The starting design is a helical minibinder of 94 residues that lays its second and third helices against a mostly loop-built surface of a bacterial YopX protein domain-containing protein. All structures and outcomes here come from computational prediction, not from measurement.

Target sequence: MKPNKIVLRFINGNIWKGQTSDFFPNKHHFHIQQLNGEIVEVDINQLKAIFFVKDYSGNKNHIKRYNDTVTGAGRKVRVTFFDGECITGYTQGYSPDRQGFFVIPADMKGNNERIYVIRGSIISIEFCDILSGNAQVLDQASLPHIKRE

Starting binder sequence: MIAEIKKRIQKIIVVAEKVAAKQGPMVKEQFLIPIKQFKELKASGYSLAKIIEEFFAIAEDVLFLFQFVNIPEKKELADKIEGLENYIEEKLRQ

The two are predicted to dock like this:
């Protein structure tokens, strides 16, 4: 199997770079082979998000452009994480009952092909036309998994 | 609208099973999960909104698995999923 190039962002703020051949959306753990060759098991619940990338160094020739249109990619969203970071893009697969969901970045020409967002790491998801400035909050109250215990 | 969605889900299940049958053990195991979820969704008494929500979530999982699939039935499966996505989006506009 061809491995996926990934950047892991951990809840504790750590960032790991490497590749994986055994990440699947319904599986609670997977392995990352880090750039130094070490293979480490990762539990989904340790993560903020998984960035599926074209290369590890980022896209230094691209500036994120919110006016690029992403047609047919689902509903426009703004996702806010527990630490206040926001990402914007499109998702078709959000369900409150799943451990995570994919977001396709609004900048389709950027380094990130898709982002798997860990549901436990977000405080809100807003279905909106964020690139035009029109936001519609559909149902933040339906995200009980996010609330602190 | 629910009956038509479930009818199309059944056609998706048929093609998805053909795809899964041709994969190695690891990929096949992961394909069987969304197939089971489609079957449960078809048999469900869920509301239209819940059916739509779950269909798109399951479909996105299948789309992720396509990177591991290199057989002609992949296009057939993709076309049927896209067709149902388009049907739903068109009906929600009306």
């Amino acid at each position: 199997m061809k491995p996926n190039k990934i950047v892991l962002r951990f809840i504790n703020g750590n960032i790991w770079k490497g590749q994986t051949s055994d990440f699947f959306p319904n599986k609670h753990h997977f392995h990352i082979q880090q750039l130094n060759g070490e293979i480490v098991e990762v539990d989904i619940n340790q993560l903020k998000a998984i960035f599926f990338v074209k290369d590890y160094s980022g896209n230094k020739n691209h500036i994120k452009r919110y006016n690029d249109t992403v047609t047919g990619a689902g509903r426009k969203v703004r996702v806010t994480f527990f630490d206040g970071e926001c990402i914007t893009g499109y998702t078709q697969g959000y369900s409150p009952d799943r451990q995570g969901f994919f977001v396709i970045p609004a900048d389709m020409k950027g380094n990130n092909e898709r982002i798997y967002v860990i549901r436990g790491s977000i405080i809100s998801i807003e279905f909106c036309d964020i690139l035009s400035g029109n936001a519609q909050v559909l149902d933040q109250a339906s995200l009980p998994h996010i609330k602190r215990e | 609208m629910i009956a038509e969605i479930k009818k199309r889900i059944q056609k998706i299940i048929v093609v998805a099973e053909k795809v899964a049958a041709k994969q190695g053990p690891m990929v096949k195991e992961q394909f069987l999960i969304p197939i089971k979820q489609f079957k449960e969704l078809k048999a469900s008494g869920y509301s239209l909104a819940k059916i739509i929500e779950e269909f798109f979530a399951i479909a996105e999982d299948v789309l992720f698995l396509f990177q591991f699939v290199n057989i002609p039935e992949k296009k057939e499966l993709a076309d049927k999923i896209e067709g149902l996505e388009n049907y739903i989006e068109e009906k929600l506009r009306q």

On binder helix 3, Phe64, Leu65 and Phe68 meet a largely nonpolar patch around target Phe24 and Pro25, while the binder's Lys50, Glu54 and Asp61 face a polar area that includes target Ser95, Asp97 and Arg98. Helix 2 runs alongside, touching target Phe24, Asn26 and Arg98. Each round is compared with the working design, the best variant so far.

Round 1 tries p.Phe64Leu, and the modelled interaction gets much weaker. The binder's phenylalanine nestles among target Phe23, Pro25, Phe52, Phe102 and Arg114, whereas the leucine variant cannot be placed reliably. A smaller, nonaromatic side chain probably leaves this pocket underfilled.

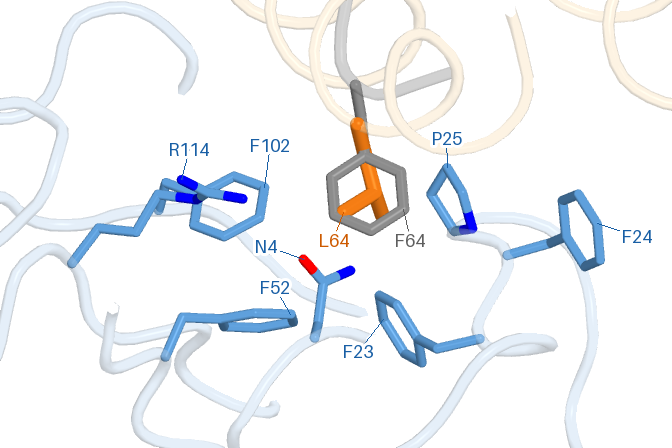
The p.Phe64Leu site, with the old side chain gray, the new one orange and target residues, including Phe23, Phe52 and Phe102, blue. Throughout, dashed lines are the polar contacts of just the one model drawn; a bond that most other predictions lack is treated as absent in the text.

In round 2, p.Glu85Lys is expected to enhance affinity. On binder helix 4, glutamate only grazes target Gln92, but lysine hydrogen-bonds to it. Its longer reach and donor group plausibly outweigh the loss of a contact between binder Glu60 and target Phe102. The mutation joins the working design.

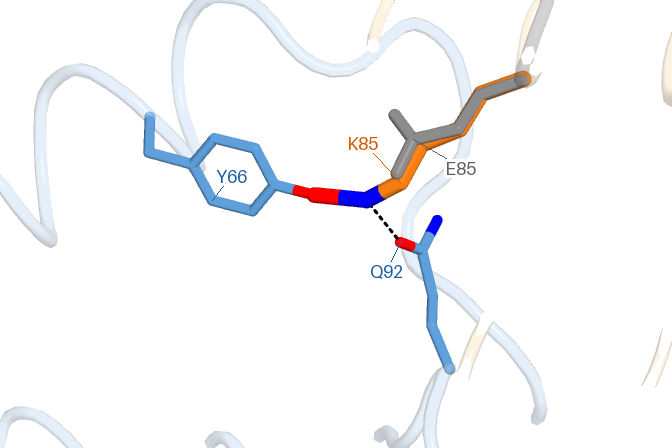
The p.Glu85Lys site with target Tyr66 and Gln92, the old binder overlaid on the new pose.

Round 3 brings p.Glu82Leu, which leaves predicted affinity about the same. Neither side chain at this helix 4 position keeps a lasting contact with the target, which may explain the indifference. The binder retains Glu82.

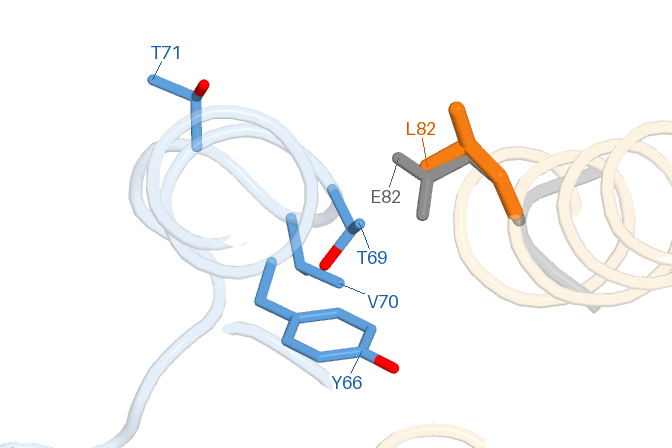
The p.Glu82Leu site with target Tyr66, Thr69, Val70 and Thr71.

With p.Leu65Asn, the round 4 variant is expected to be a weaker binder. Both side chains rest against target Phe24, but the pose shifts. A polar amide is probably a poorer partner for that ring than leucine's hydrocarbon.

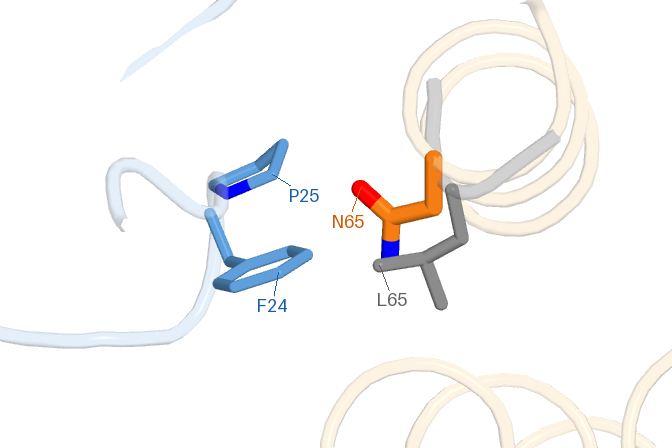
Target Phe24 and Pro25 beside p.Leu65Asn.

Round 5 introduces p.Lys50Tyr and is expected to reduce affinity. The binder trades a salt bridge with target Asp97 for contact with target Ile146, and its Phe64 loses touch with target Arg114. Pairing with the acidic residue seems worth more than the new nonpolar contact.

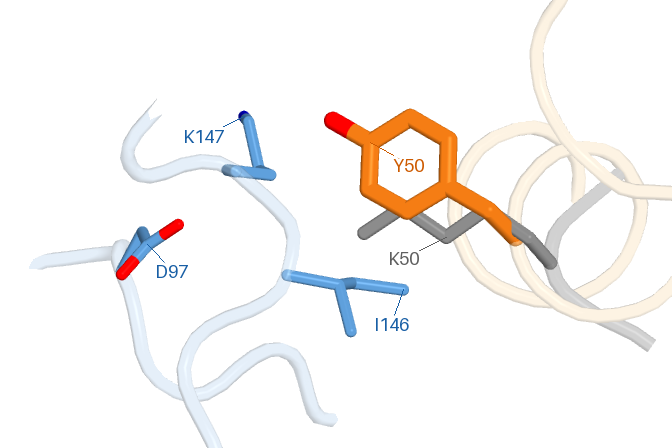
The p.Lys50Tyr site with target Asp97, Ile146 and Lys147.

After p.Leu63Tyr in round 6, the modelled interaction is essentially unchanged. Although this position lies on binder helix 3, neither leucine nor tyrosine steadily engages the target, so the ring apparently has little to offer. Leucine stays.

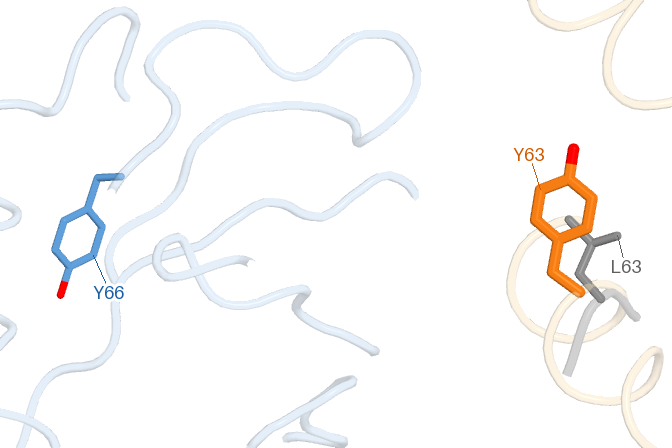
The p.Leu63Tyr site with target Tyr66.

Round 7 tests p.Phe64Met, giving what is expected to be a much weaker binder. No dependable pose emerges once the ring leaves the pocket lined by target Phe23, Phe52 and Phe102. Methionine is nonpolar, like leucine, which suggests that the pocket needs a broad, flat shape as well as hydrophobicity.

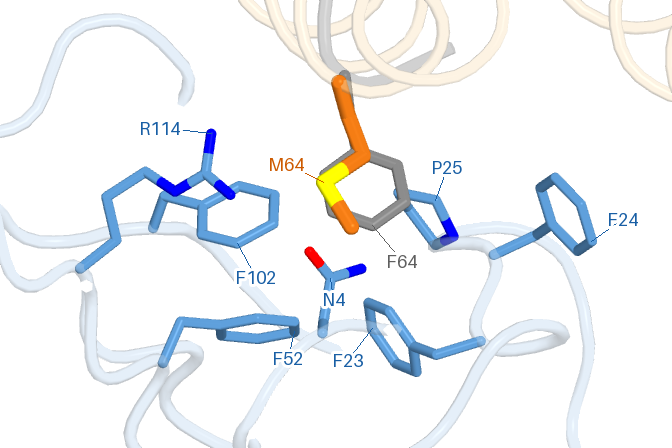
Target Phe23, Pro25, Phe52 and Phe102 around p.Phe64Met.

Round 8 combines p.Glu53Tyr/p.Ala57Val, and the modelled interaction weakens. Where glutamate only brushed the target, binder Tyr53 hydrogen-bonds to the backbone of target Tyr94 and Ser95 and leans on target Tyr94 and Ile146. Binder Val57 adds target Ser95 to alanine's contacts. However, the binder loses the salt bridge from its Lys50 to target Asp97, along with the links from its Glu54 to target Ser95 and Arg98. Extra bulk may disrupt this polar network, though neither mutation can be blamed alone.

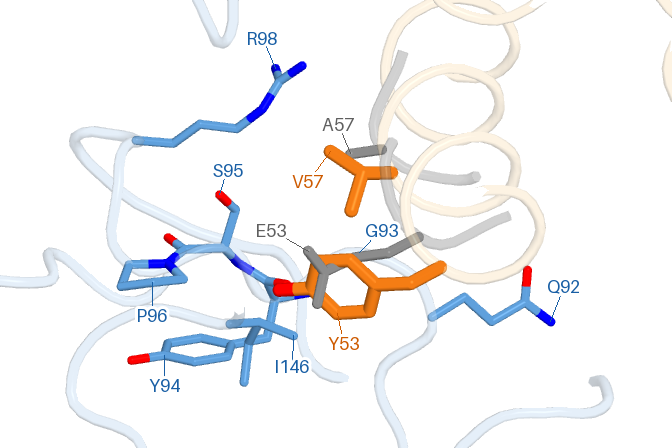
The p.Glu53Tyr/p.Ala57Val sites with target Tyr94, Ser95, Arg98 and Ile146.

In round 9, p.Leu65His is expected to reduce affinity sharply. Leucine lies against target Phe24, while the histidine variant has no trustworthy placement. Its more polar, rigid ring may fit this surface poorly.

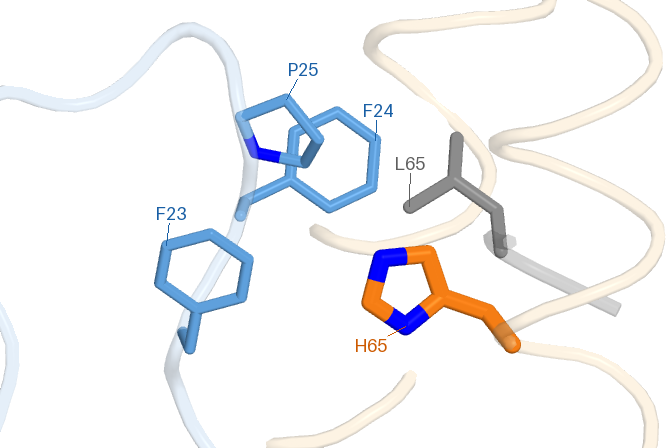
The p.Leu65His site with target Phe23, Phe24 and Pro25.

Round 10 pairs p.Glu60Ser/p.Phe68Tyr, and the modelled interaction gets stronger. Binder Tyr68 preserves the ring's contacts with target Met1 and Phe24 and adds a hydrogen bond to target Asn4. Binder Ser60 touches target Gln92, where glutamate touched target Gly93. Elsewhere, binder Gln37 gains a hydrogen bond to target Asn26, while binder Phe56 and Ala57 loosen from target Gln92 and Gly93, respectively. The new hydrogen bonds may explain the gain, but this round cannot divide the credit. Both mutations are carried forward.

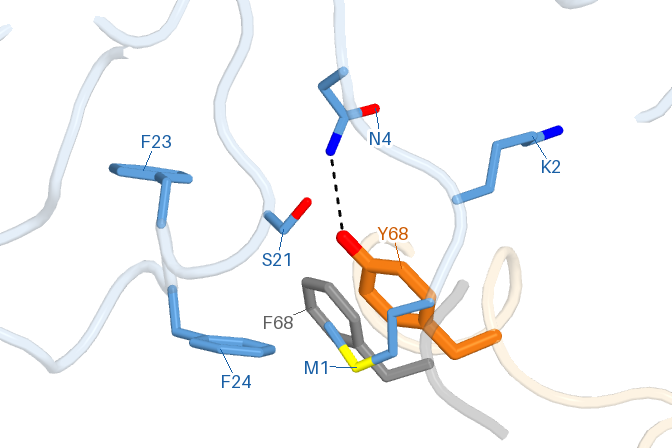
The p.Phe68Tyr site with target Met1, Asn4 and Phe24.

For p.Glu53Trp/p.Ala57His in round 11, predicted affinity holds roughly level. Binder position 53 moves from target Ser95 to target Leu143. Binder His57 keeps alanine's contact with target Arg98, reaches target Ser95 and Phe101, and hydrogen-bonds to the backbone of target Gly93. The pose shifts, adding contacts with target Ala135 and Leu138 but breaking the polar links from binder Gln37 and Asp61 to target Arg98. Gains and losses seem to cancel, and the pair is not kept.

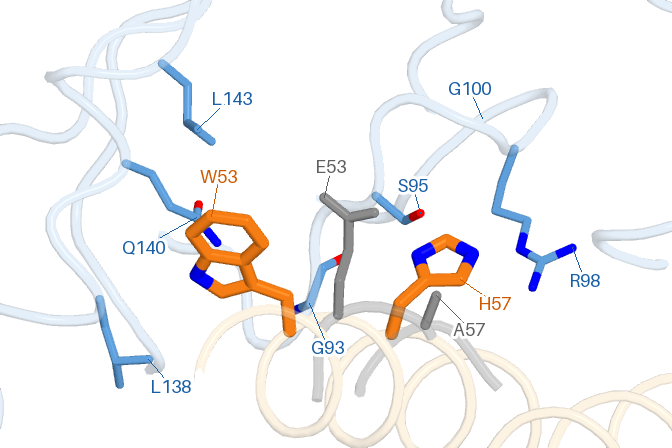
The p.Glu53Trp/p.Ala57His sites with target Gly93, Ser95, Arg98 and Leu143.

Round 12 makes p.Leu65Arg, and the modelled interaction becomes far weaker. With arginine replacing the leucine against target Phe24, the binder's position is uncertain. Together with asparagine and histidine, this suggests that the site disfavors polar side chains, charged or not.

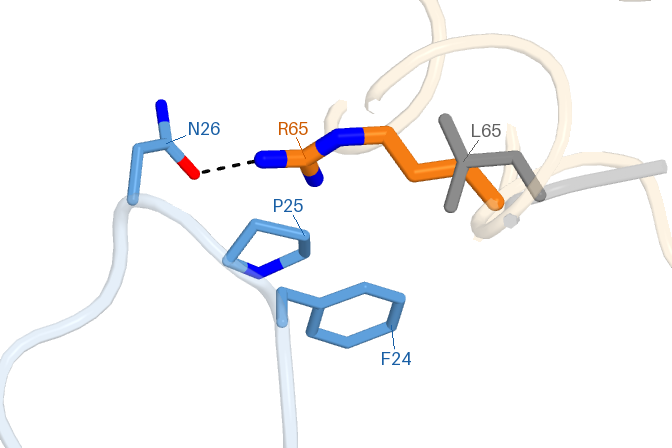
Target Phe24, Pro25 and Asn26 beside p.Leu65Arg.

The round 13 variant, p.Met26Glu/p.Ser60Glu, is expected to be a weaker binder. On binder helix 2, Glu26 still touches target Phe24 and gains a salt bridge with target Lys27, but it sits near the like charge of target Asp22. Restored binder Glu60 contacts target Gln92 and Gly93. Meanwhile, binder Gln37, Glu54 and Phe64 lose their links to target Asn26, Arg98 and Phe24, respectively. Charge repulsion, the loss of serine, or both could be responsible.

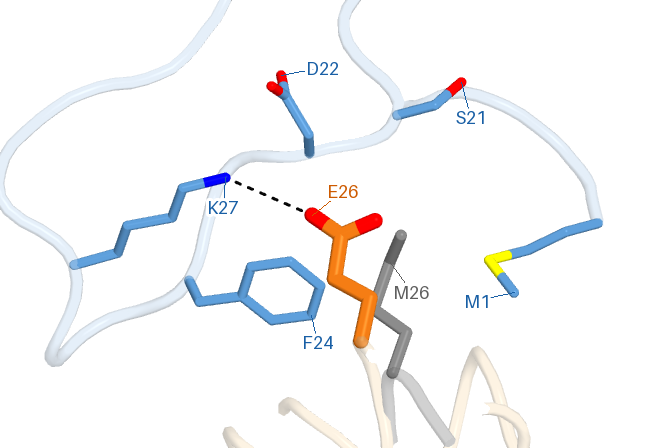
The p.Met26Glu site with target Asp22, Phe24 and Lys27.

In round 14, p.Gln37Trp is expected to reduce affinity. Glutamine on binder helix 2 hydrogen-bonds to target Asn26 and Arg98, whereas tryptophan merely lies against them. Binder Ala57 also parts from target Arg98, and binder Phe64 from target Phe24. Bulk appears a poor substitute for hydrogen bonding here.

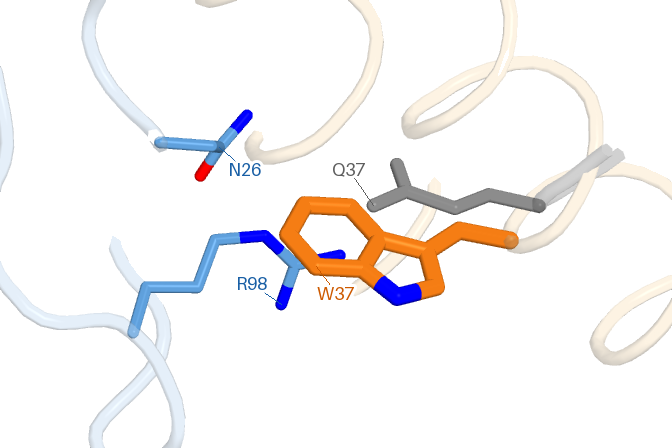
Target Asn26 and Arg98 beside p.Gln37Trp.

Round 15 applies p.Pro34Leu, and the result is expected to be a stronger binder. Proline has no lasting target contact, leucine just skims target Asn26, and binder Met26 gains contact with target Asp22. These small changes hardly explain the outcome. Replacing proline, which lacks a backbone hydrogen-bond donor, may steady helix 2. The working design takes up the mutation.

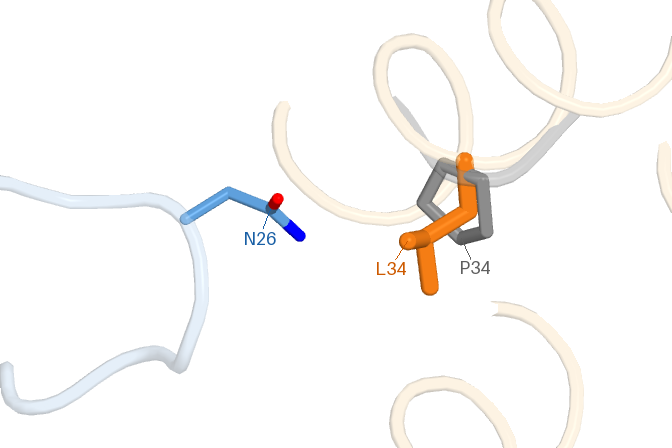
The p.Pro34Leu site with target Asn26.

With p.Phe56Leu in round 16, the modelled interaction gets much weaker. Both side chains only brush target Gln92 and Gly93, so direct contact offers no explanation. Farther along helix 3, binder Phe64 loses target Phe24 and Arg114, binder Gln67 switches its hydrogen bond from target Asn4 to target Arg114, and binder Tyr68 and Val69 gain contacts near the target's N-terminus. The ring at position 56 may help hold the helix in place.

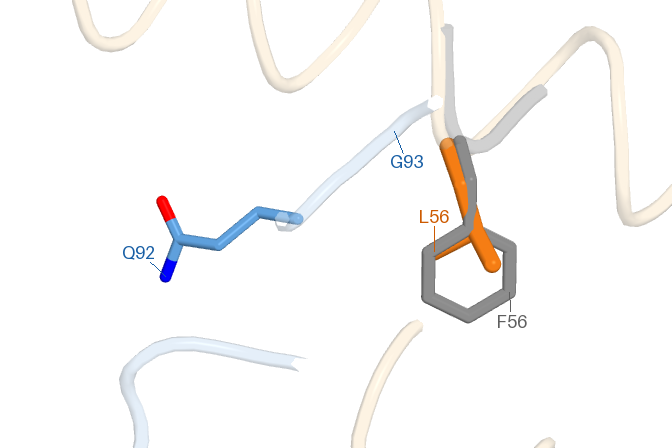
Target Gln92 and Gly93 beside p.Phe56Leu.

The best design overall is that of round 15, carrying p.Pro34Leu/p.Glu60Ser/p.Phe68Tyr/p.Glu85Lys. It is expected to be a much stronger binder than the start, and its interface is predicted with confidence.

Final binder sequence: MIAEIKKRIQKIIVVAEKVAAKQGPMVKEQFLILIKQFKELKASGYSLAKIIEEFFAIASDVLFLFQYVNIPEKKELADKIEGLKNYIEEKLRQ

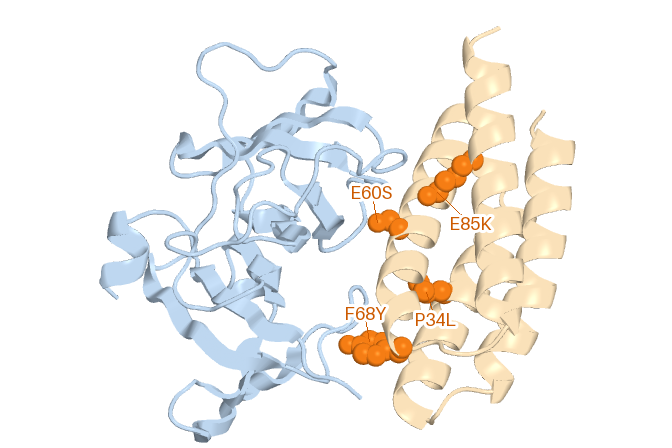
The whole final complex, with the target pale blue, the binder pale orange and side chains that differ from the start as orange spheres.

Against this target, the predictions favor a nonpolar anchor on helix 3. Binder Phe64 fills the pocket around target Phe23, Phe52 and Phe102, and binder Leu65 covers target Phe24. Beside them, binder Tyr68 hydrogen-bonds to target Asn4 and is favored in combination with a small serine at binder position 60.

The predictions also favor an intact polar network, with binder Gln37 and Asp61 engaging target Asn26 and Arg98, binder Glu54 engaging target Ser95 and Arg98, and binder Lys50 opposite target Asp97. At the margins they prefer binder Lys85 within reach of target Gln92, along with binder Phe56 and Leu34, despite the scant contacts of these two. They disfavor nonaromatic replacements at binder position 64, polar side chains at 65, and bulky groups that gain contact at the expense of existing salt bridges and hydrogen bonds.